The target was a carrier domain-containing protein from Actinomycetes, and the sequence used may be just one domain of it.

Target sequence: MGIGKDEIIDILSGCDSAGLPETIDDDTLLVIDSYTAIWIQHLLEERHGIVVKLSGETTDIDSVSGLHALINRKLDVGHE

The starting binder was an antibody Fv: VH: EVQLVESGGGLVQPGKSLKLSCEASGFTFSSYEMHWVRQAPGRGLESVAYIIAGSGATKYADAVKGRFTVSRDNAKNLLFLQMNILKSEDTAMYYCARVFDDDDYWGQGTMVTVSS VL: DIQMTQSPSSLPASLGDRVTINCQASQDVSFLLNWYQQKPGKAPKLLIYYTDRLADGVPSRFSGSGSGRDSSFTISSLESEDIGSYYCQQTYKSPMTFGPGTKLEIK

Predicted starting complex, target first:
Amino acid sequence: MGIGKDEIIDILSGCDSAGLPETIDDDTLLVIDSYTAIWIQHLLEERHGIVVKLSGETTDIDSVSGLHALINRKLDVGHE
Amino acid sequence: EVQLVESGGGLVQPGKSLKLSCEASGFTFSSYEMHWVRQAPGRGLESVAYIIAGSGATKYADAVKGRFTVSRDNAKNLLFLQMNILKSEDTAMYYCARVFDDDDYWGQGTMVTVSS
Amino acid sequence: DIQMTQSPSSLPASLGDRVTINCQASQDVSFLLNWYQQKPGKAPKLLIYYTDRLADGVPSRFSGSGSGRDSSFTISSLESEDIGSYYCQQTYKSPMTFGPGTKLEIK
Repeated sequence: MGIGKDEIIDILSGCDSAGLPETIDDDTLLVIDSYTAIWIQHLLEERHGIVVKLSGETTDIDSVSGLHALINRKLDVGHE
Repeated sequence: EVQLVESGGGLVQPGKSLKLSCEASGFTFSSYEMHWVRQAPGRGLESVAYIIAGSGATKYADAVKGRFTVSRDNAKNLLFLQMNILKSEDTAMYYCARVFDDDDYWGQGTMVTVSS
Repeated sequence: DIQMTQSPSSLPASLGDRVTINCQASQDVSFLLNWYQQKPGKAPKLLIYYTDRLADGVPSRFSGSGSGRDSSFTISSLESEDIGSYYCQQTYKSPMTFGPGTKLEIK
């Protein structure tokens, strides 16, 4: 039921509000602000029917791996 | 209960400096991106600056870039706005806010008047 | 920056009226469009987020619709406590921007 890193990278590549580089991989340093968080939430819901709230949860998130862990942790807690 | 309380506003002359503070309570302050939003008298709302959680990276509106600095003290639950080289067009009510999604937490605002 | 416009700028209405305020963005903002109410001397209050979702505690007489560049906000039956200014806001692209406001008045 989890979301893969490749899908997270694809979602991030379409984000209009972030100054993200054209190529994003596990080593890319991410700056997750509210605009980026909302974009991720939007596409997770539109593409996968997954409803997660990321605001207030980005304290230590600066990588695809960190974001992947956060999103999948929220799926595990909230799937009940 | 989330509360945001701004302070530090006042009357200042053009070219001078002023530092605004916002004290946050009722939530894990260090986990949230925080915003300064202003409203000139009789005018609409304008985003001024924000500081993300974690790294503390900042972004500024073009009108204030190079003059204003947003910062935070997560241990003390404080958000700051250092305003340098103030201009008459900076006259506004300044709000500290936690917004986006369905978040809707604003302080009462602190008034800054820049006039000779 | 994404420029937001609203119409009308001032809206006199009677109690019980259906009131509609329109908002246009200078580019597509998808569904990332909110509506705020601001009463004199107070901070803004979120009424509608994501175009049509009611914020917690907001009465059902308030609603929103639209997508892309065009959105609208409706009060189905105006009450006296609804007097104030109304602002649309986009959060699609940094910096977030607000419409110039619509002043709702009882005639």

The site combined helical residues (S34, Y35, I38, W39, Q41, H42 and E45) with loop residues including D16, V31, D33, K53, S55, G56 and T59. Target residues carry no prefix here, while binder residues are marked H: (heavy chain) or L: (light chain) and numbered sequentially along each chain. Nothing was measured: all structures and binding effects were computed. Each candidate was built on, and compared with, the current lead, initially the starting Fv.

## Candidate 1

Carrying G to D at position H:54, Y to L at L:50 and P to Y at L:95, the binder was predicted to bind worse than the current lead. No reliable pose emerged, leaving only the old contacts as clues. H:G54 had shared a backbone hydrogen bond with T59, and L:P95 had grazed Y35. L:Y50 had rested on I38 and hydrogen-bonded to Q41, a bond that leucine's side chain cannot make. Any of the changes could have contributed.

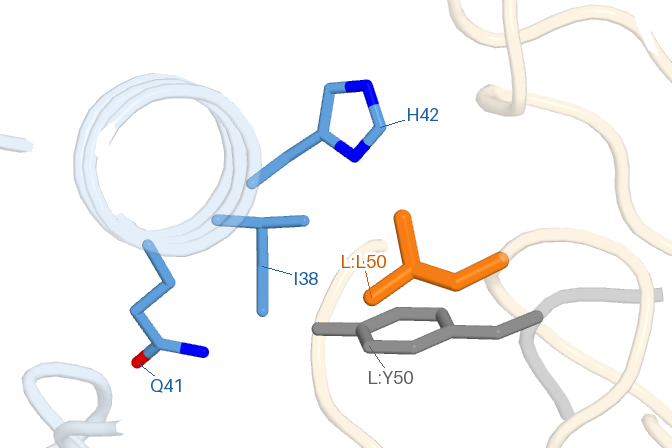
Y to L at L:50 near I38, Q41 and H42, with the old side chain gray, the new one orange and target residues blue. In every panel, a dashed line is a polar contact in that particular model; only those that persist from model to model count as bonds in the text.

## Candidate 2

In silico, I to V at position H:52 with Y to L at L:92 raised affinity. The shorter valine kept isoleucine's contact with D33 and added one with V31, while leucine lay against W39 as tyrosine had. Compact aliphatic side chains apparently suited these surfaces, though their contributions could not be separated. Both changes were carried forward.

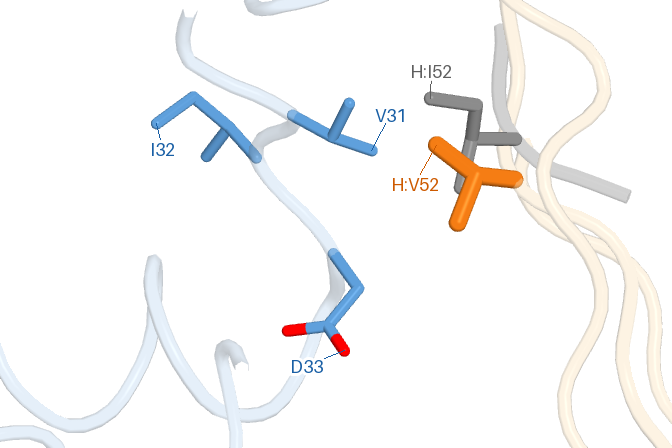
I to V at H:52, with target V31, I32 and D33.

## Candidate 3

S to F at position L:30 improved predicted binding. Serine had hardly reached H42, whereas phenylalanine packed against both W39 and H42. Its neighbors adjusted: L:F31 left H42, L:L32 met it, and L:Y50 gained a hydrogen bond to H42 and contact with E45. A broad ring probably covered this aromatic patch better than a small polar group could. This candidate became the current lead.

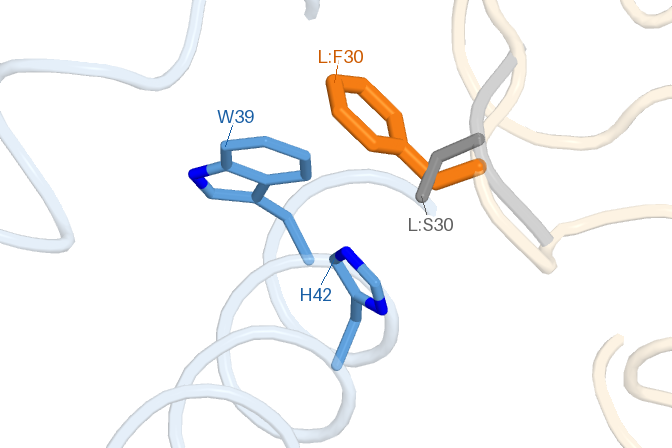
S to F at L:30, with target W39 and H42.

## Candidate 4

In this binder, S to A at position H:31, T to K at H:58 and D to E at H:102 together boosted computed binding. Alanine preserved the backbone hydrogen bond to T59, and neither residue at H:58 touched the target consistently. Glutamate kept the salt bridge to K53 and also packed against it, plausibly thanks to its extra methylene, although no change was tested alone. L:L32 lost H42 and L:Y50 lost E45, but all three changes were carried forward.

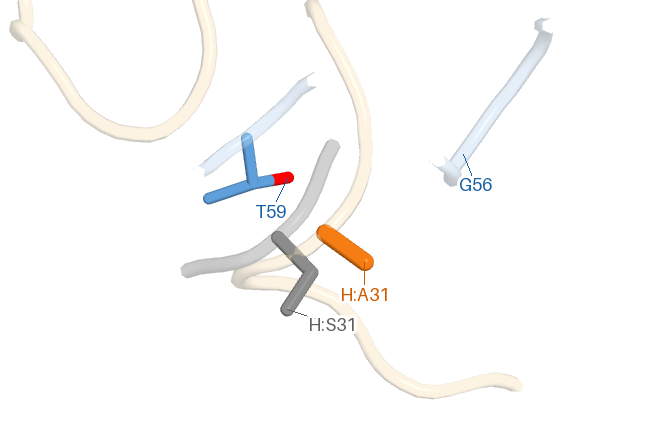
S to A at H:31, with target G56 and T59.

## Candidate 5

Basically, D to L at position H:101 with M to F at L:96 pushed predicted binding sharply downward. The aspartate had only brushed K53 and S55 in the current lead, and leucine settled on I38 instead. Phenylalanine still touched Y35 but lacked the backbone hydrogen bond that L:M96 had made to it. The pose shifted, pulling H:F100 off Y35 and I38 and breaking the salt bridge from H:D103 to K53. The new contacts apparently could not repay those losses.

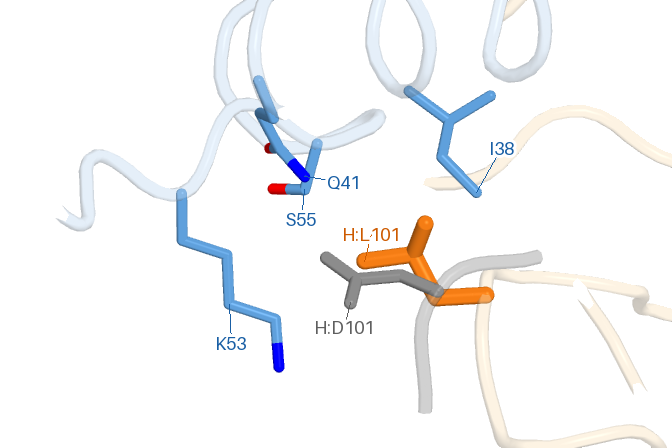
D to L at H:101, with target I38, Q41, K53 and S55.

## Candidate 6

With F to H at position H:100, R to N at L:53 and M to R at L:96, modelled binding deteriorated greatly. No trustworthy pose was obtained. H:F100 had covered S34, Y35 and I38, L:R53 had paired with E45, and L:M96 had held Y35. Making a hydrophobic ring polar, removing a charge partner and placing a charge beside Y35 could each have been costly.

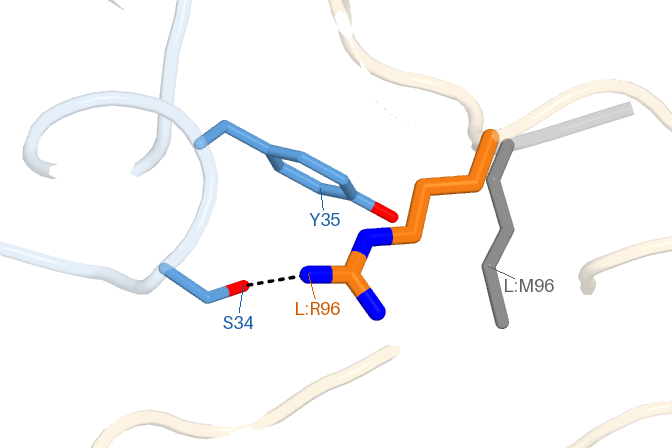
M to R at L:96, with target S34 and Y35.

## Candidate 7

Carrying A to S at position H:31 and D to L at H:101, the binder was expected to bind less well than the current lead. The backbone hydrogen bond to T59 gave way to glancing contacts with G56, E57 and T59, although serine had supported that bond in an earlier design. Leucine again moved onto I38, and H:D103 again lost K53. This suggested that H:D101 helped organize its acidic loop despite little direct contact.

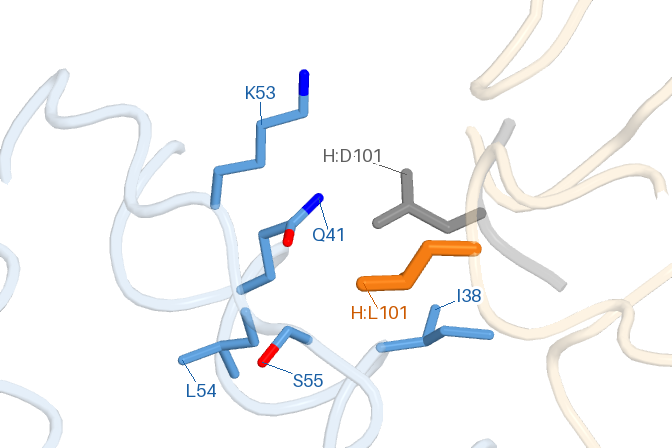
D to L at H:101, with target I38, Q41, K53, L54 and S55.

## Candidate 8

In silico, D to E at position H:101, L to M at L:92 and M to L at L:96 lowered affinity substantially. Glutamate gained a salt bridge to K53 and a hydrogen bond to S55, but the pose moved. L:M92 left W39 and merely skimmed S17, while L:L96 touched Y35 without the backbone hydrogen bond. H:Y32 lost G56, H:E33 lost its packing on S34, and H:V52 lost V31. The attractive new salt bridge seemed to count for less than the overall fit.

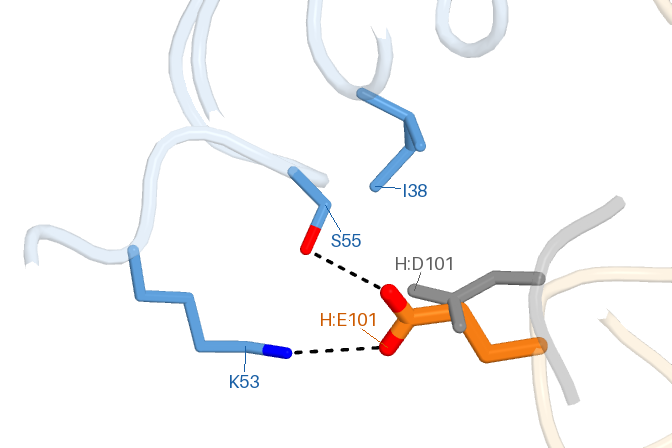
D to E at H:101, with target I38, K53 and S55 and the old binder laid onto the new pose.

## Candidate 9

G to S at position H:56 severely impaired predicted binding. The glycine had no stable target contact, and serine only grazed V31, yet the salt bridges from H:E102 to K53 and from L:K93 to D16 disappeared. The local contacts did not explain this. Glycine permits backbone angles that other residues resist, so the CDR-H2 loop may have depended on it.

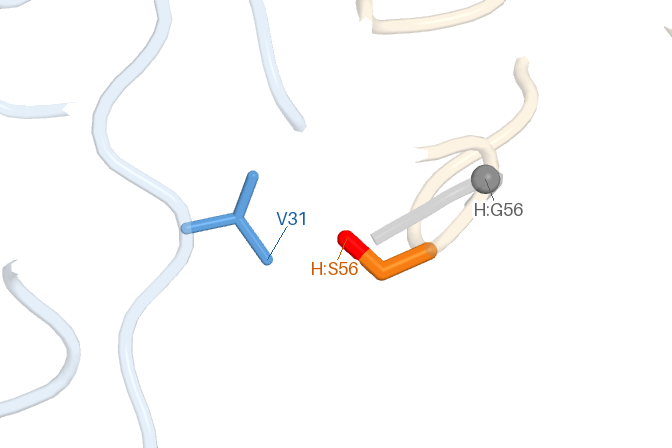
G to S at H:56, with target V31 and the old binder laid onto the new pose.

## Candidate 10

In this binder, S to Q at position H:30 left computed binding about the same. Both residues made only marginal contact with T59, so the longer polar side chain probably had little to gain or disturb at this edge. The current lead kept its serine.

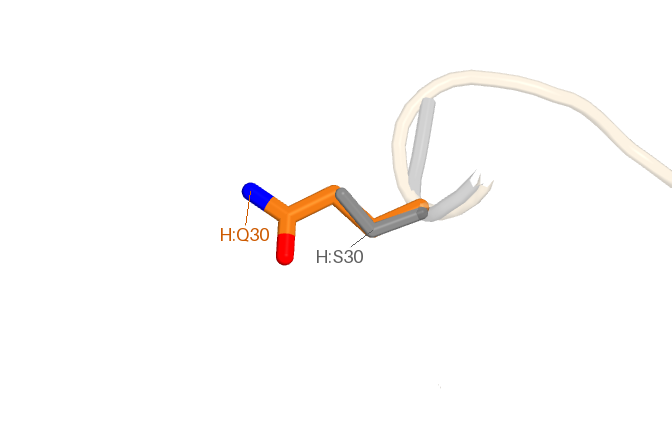
S to Q at H:30, with no target residue close enough to be drawn.

## Candidate 11

Basically, A to S at position H:53 pushed predicted binding downward. Both residues just brushed T59, so the contacts offered no explanation. The added hydroxyl may have given up water without finding a partner.

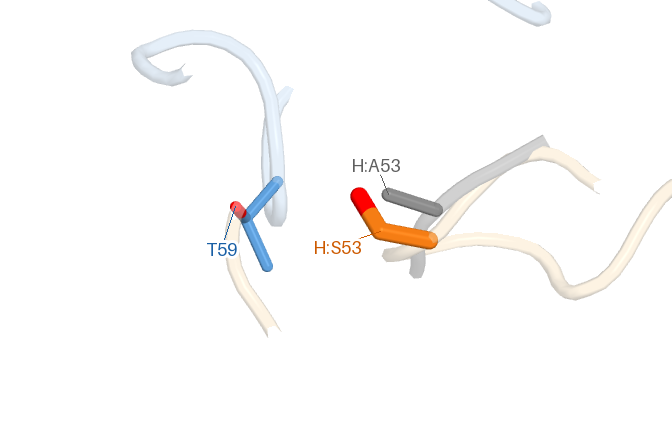
A to S at H:53, with target T59.

## Candidate 12

With E to L at position H:33, E to D at H:102 and P to A at L:95, modelled binding fell far below the current lead. The pose was too uncertain to read. H:E33 had packed against D33 and S34 and hydrogen-bonded to both the side chain and backbone of S34, which leucine's side chain cannot do. That made it a likely suspect, but the shorter acid facing K53 and the loss of a rigid proline near Y35 could also have mattered.

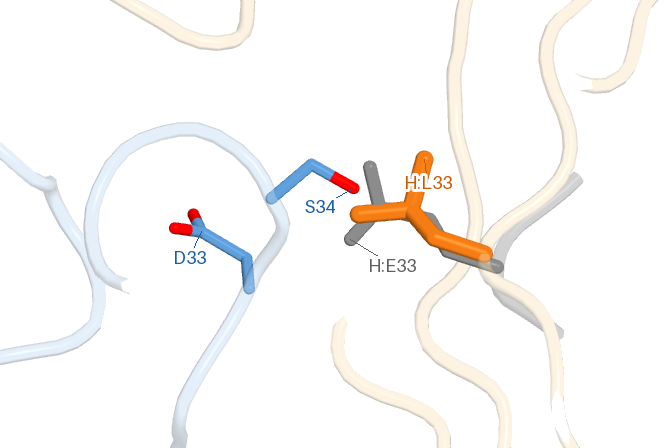
E to L at H:33, with target D33 and S34 and the variant laid onto the earlier design's pose.

## Candidate 13

Carrying F to V at position H:29 and V to G at H:99, the binder was predicted to bind much worse, and no dependable pose was found. Neither original residue had touched the target consistently. Shrinking them may have removed internal support for CDR-H1 and CDR-H3.

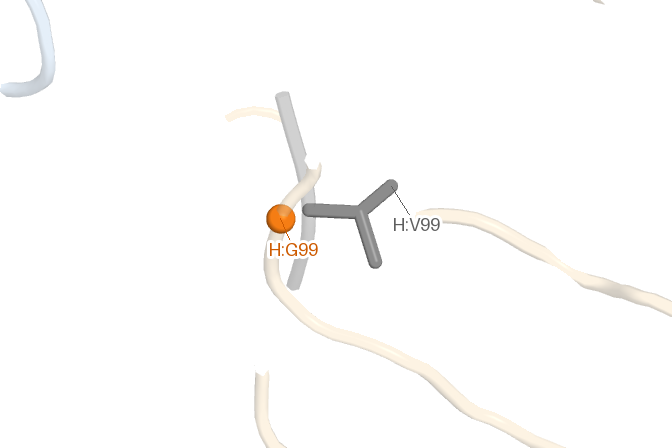
V to G at H:99, with the variant laid onto the earlier design's pose and no target residue close enough to be drawn.

## Candidate 14

In silico, V to G at position H:99 with M to F at L:96 lowered affinity steeply. In a shifted pose, glycine gained a backbone hydrogen bond to Y35, while L:96 lost its own and kept only packing. H:H35 also engaged Y35, but H:F100 left S34 and I38, and H:Y32 left G56. Extra contacts around Y35 apparently came at the expense of the surrounding interface.

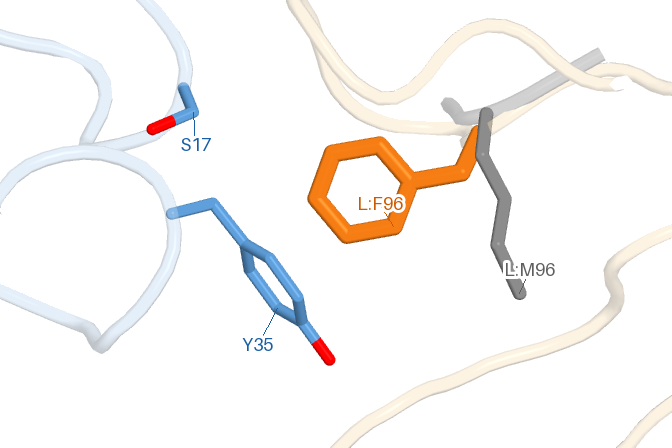
M to F at L:96, with target S17 and Y35 and the old binder laid onto the new pose.

## Candidate 15

M to F at position L:96, on its own, greatly impaired predicted binding. Packing on Y35 survived, but the backbone hydrogen bond did not, and the pose shifted as H:H35 engaged Y35. Both salt bridges to K53 broke, H:Y32 lost G56, and H:E33 came close to the like-charged D33. This change alone could therefore account for much of the decline in candidates 5 and 14. Since leucine here had also accompanied a shift, methionine's flexible, unbranched shape probably mattered beyond its hydrophobicity.

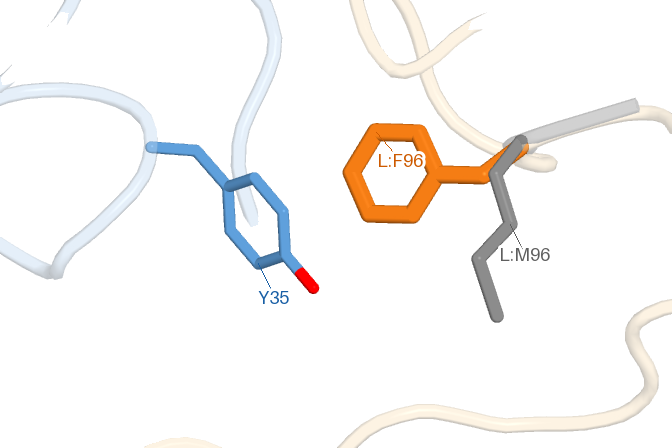
M to F at L:96, with target Y35 and the old binder laid onto the new pose.

## Candidate 16

In this binder, Y to F at position H:32, E to L at H:102 and K to L at L:93 reduced computed binding by a wide margin. Phenylalanine kept G56 and added S55. However, H:L102 abandoned K53 for a faint contact with I38, L:L93 touched D16 without a salt bridge, and H:V52 lost V31. Replacing complementary charges with hydrocarbon was the likeliest cause.

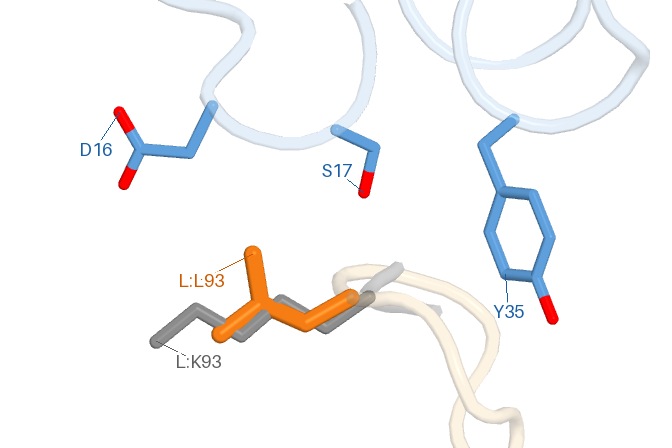
K to L at L:93, with target D16, S17 and Y35.

## Candidate 17

Basically, D to L at position H:101, F to Y at L:30 and L to Y at L:92 pushed predicted binding downward. The tyrosines preserved their predecessors' contacts, L:30 with W39 and H42 and L:92 with W39, and L:L32 gained both partners. H:L101 again lay on I38, while H:F100 lost Y35. H:D103 lost K53, as in every candidate with H:L101, which implicated that leucine without isolating it.

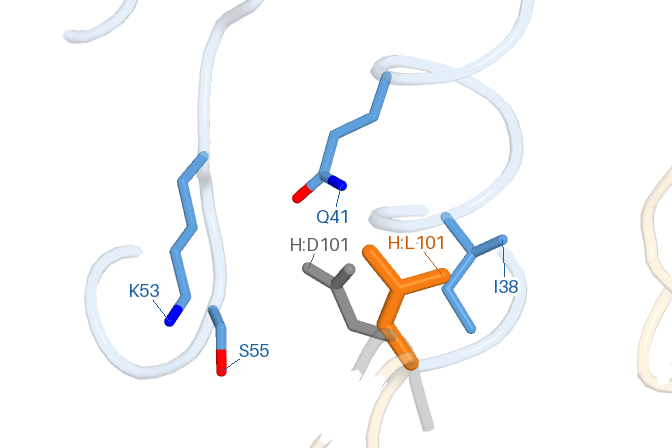
D to L at H:101, with target I38, Q41, K53 and S55.

## The final design

Candidate 4 was the best overall, predicted to bind far better than the starting Fv, with a moderately confident interface. It carried H:A31, H:V52, H:K58, H:E102, L:F30 and L:L92.

Final sequence: VH: EVQLVESGGGLVQPGKSLKLSCEASGFTFSAYEMHWVRQAPGRGLESVAYIVAGSGAKKYADAVKGRFTVSRDNAKNLLFLQMNILKSEDTAMYYCARVFDEDDYWGQGTMVTVSS VL: DIQMTQSPSSLPASLGDRVTINCQASQDVFFLLNWYQQKPGKAPKLLIYYTDRLADGVPSRFSGSGSGRDSSFTISSLESEDIGSYYCQQTLKSPMTFGPGTKLEIK

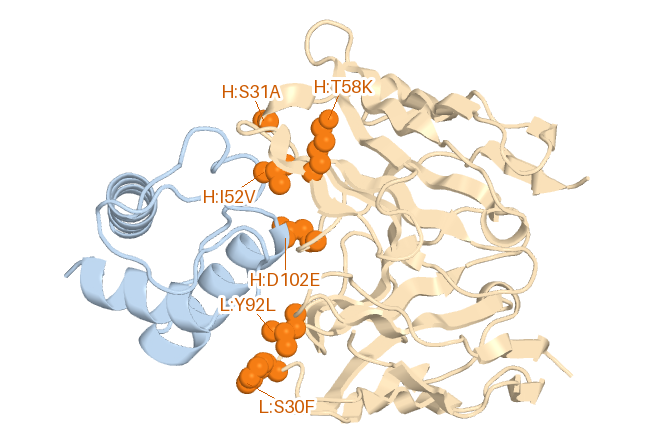
The final complex, with the target pale blue, the binder pale orange and side chains that differ from the start as orange spheres.

## What the target wanted

The predictions favored hydrophobic cover for the helical face: phenylalanine at H:100 over S34, Y35 and I38, methionine at L:96 against Y35, and leucine at L:92 beside W39. An aromatic ring at L:30, spanning W39 and H42, was the one gain traced to a single change.

Around that core, they favored matched polar partners: acids at H:102 and H:103 for K53, lysine at L:93 for D16 and arginine at L:53 for E45. Hydrogen bonds ran from H:E33 to S34, H:Y50 to D33 and L:Y50 to Q41, while compact H:V52 covered V31 and D33. Several of these preferences rested on combined changes or on contacts alone.

The predictions argued against phenylalanine at L:96 and serine at H:53 or H:56. Less directly, they discouraged replacing interface charges with leucine, including at H:101, and shrinking the possible loop supports H:F29 and H:V99. New contacts were favored only when the existing pose held.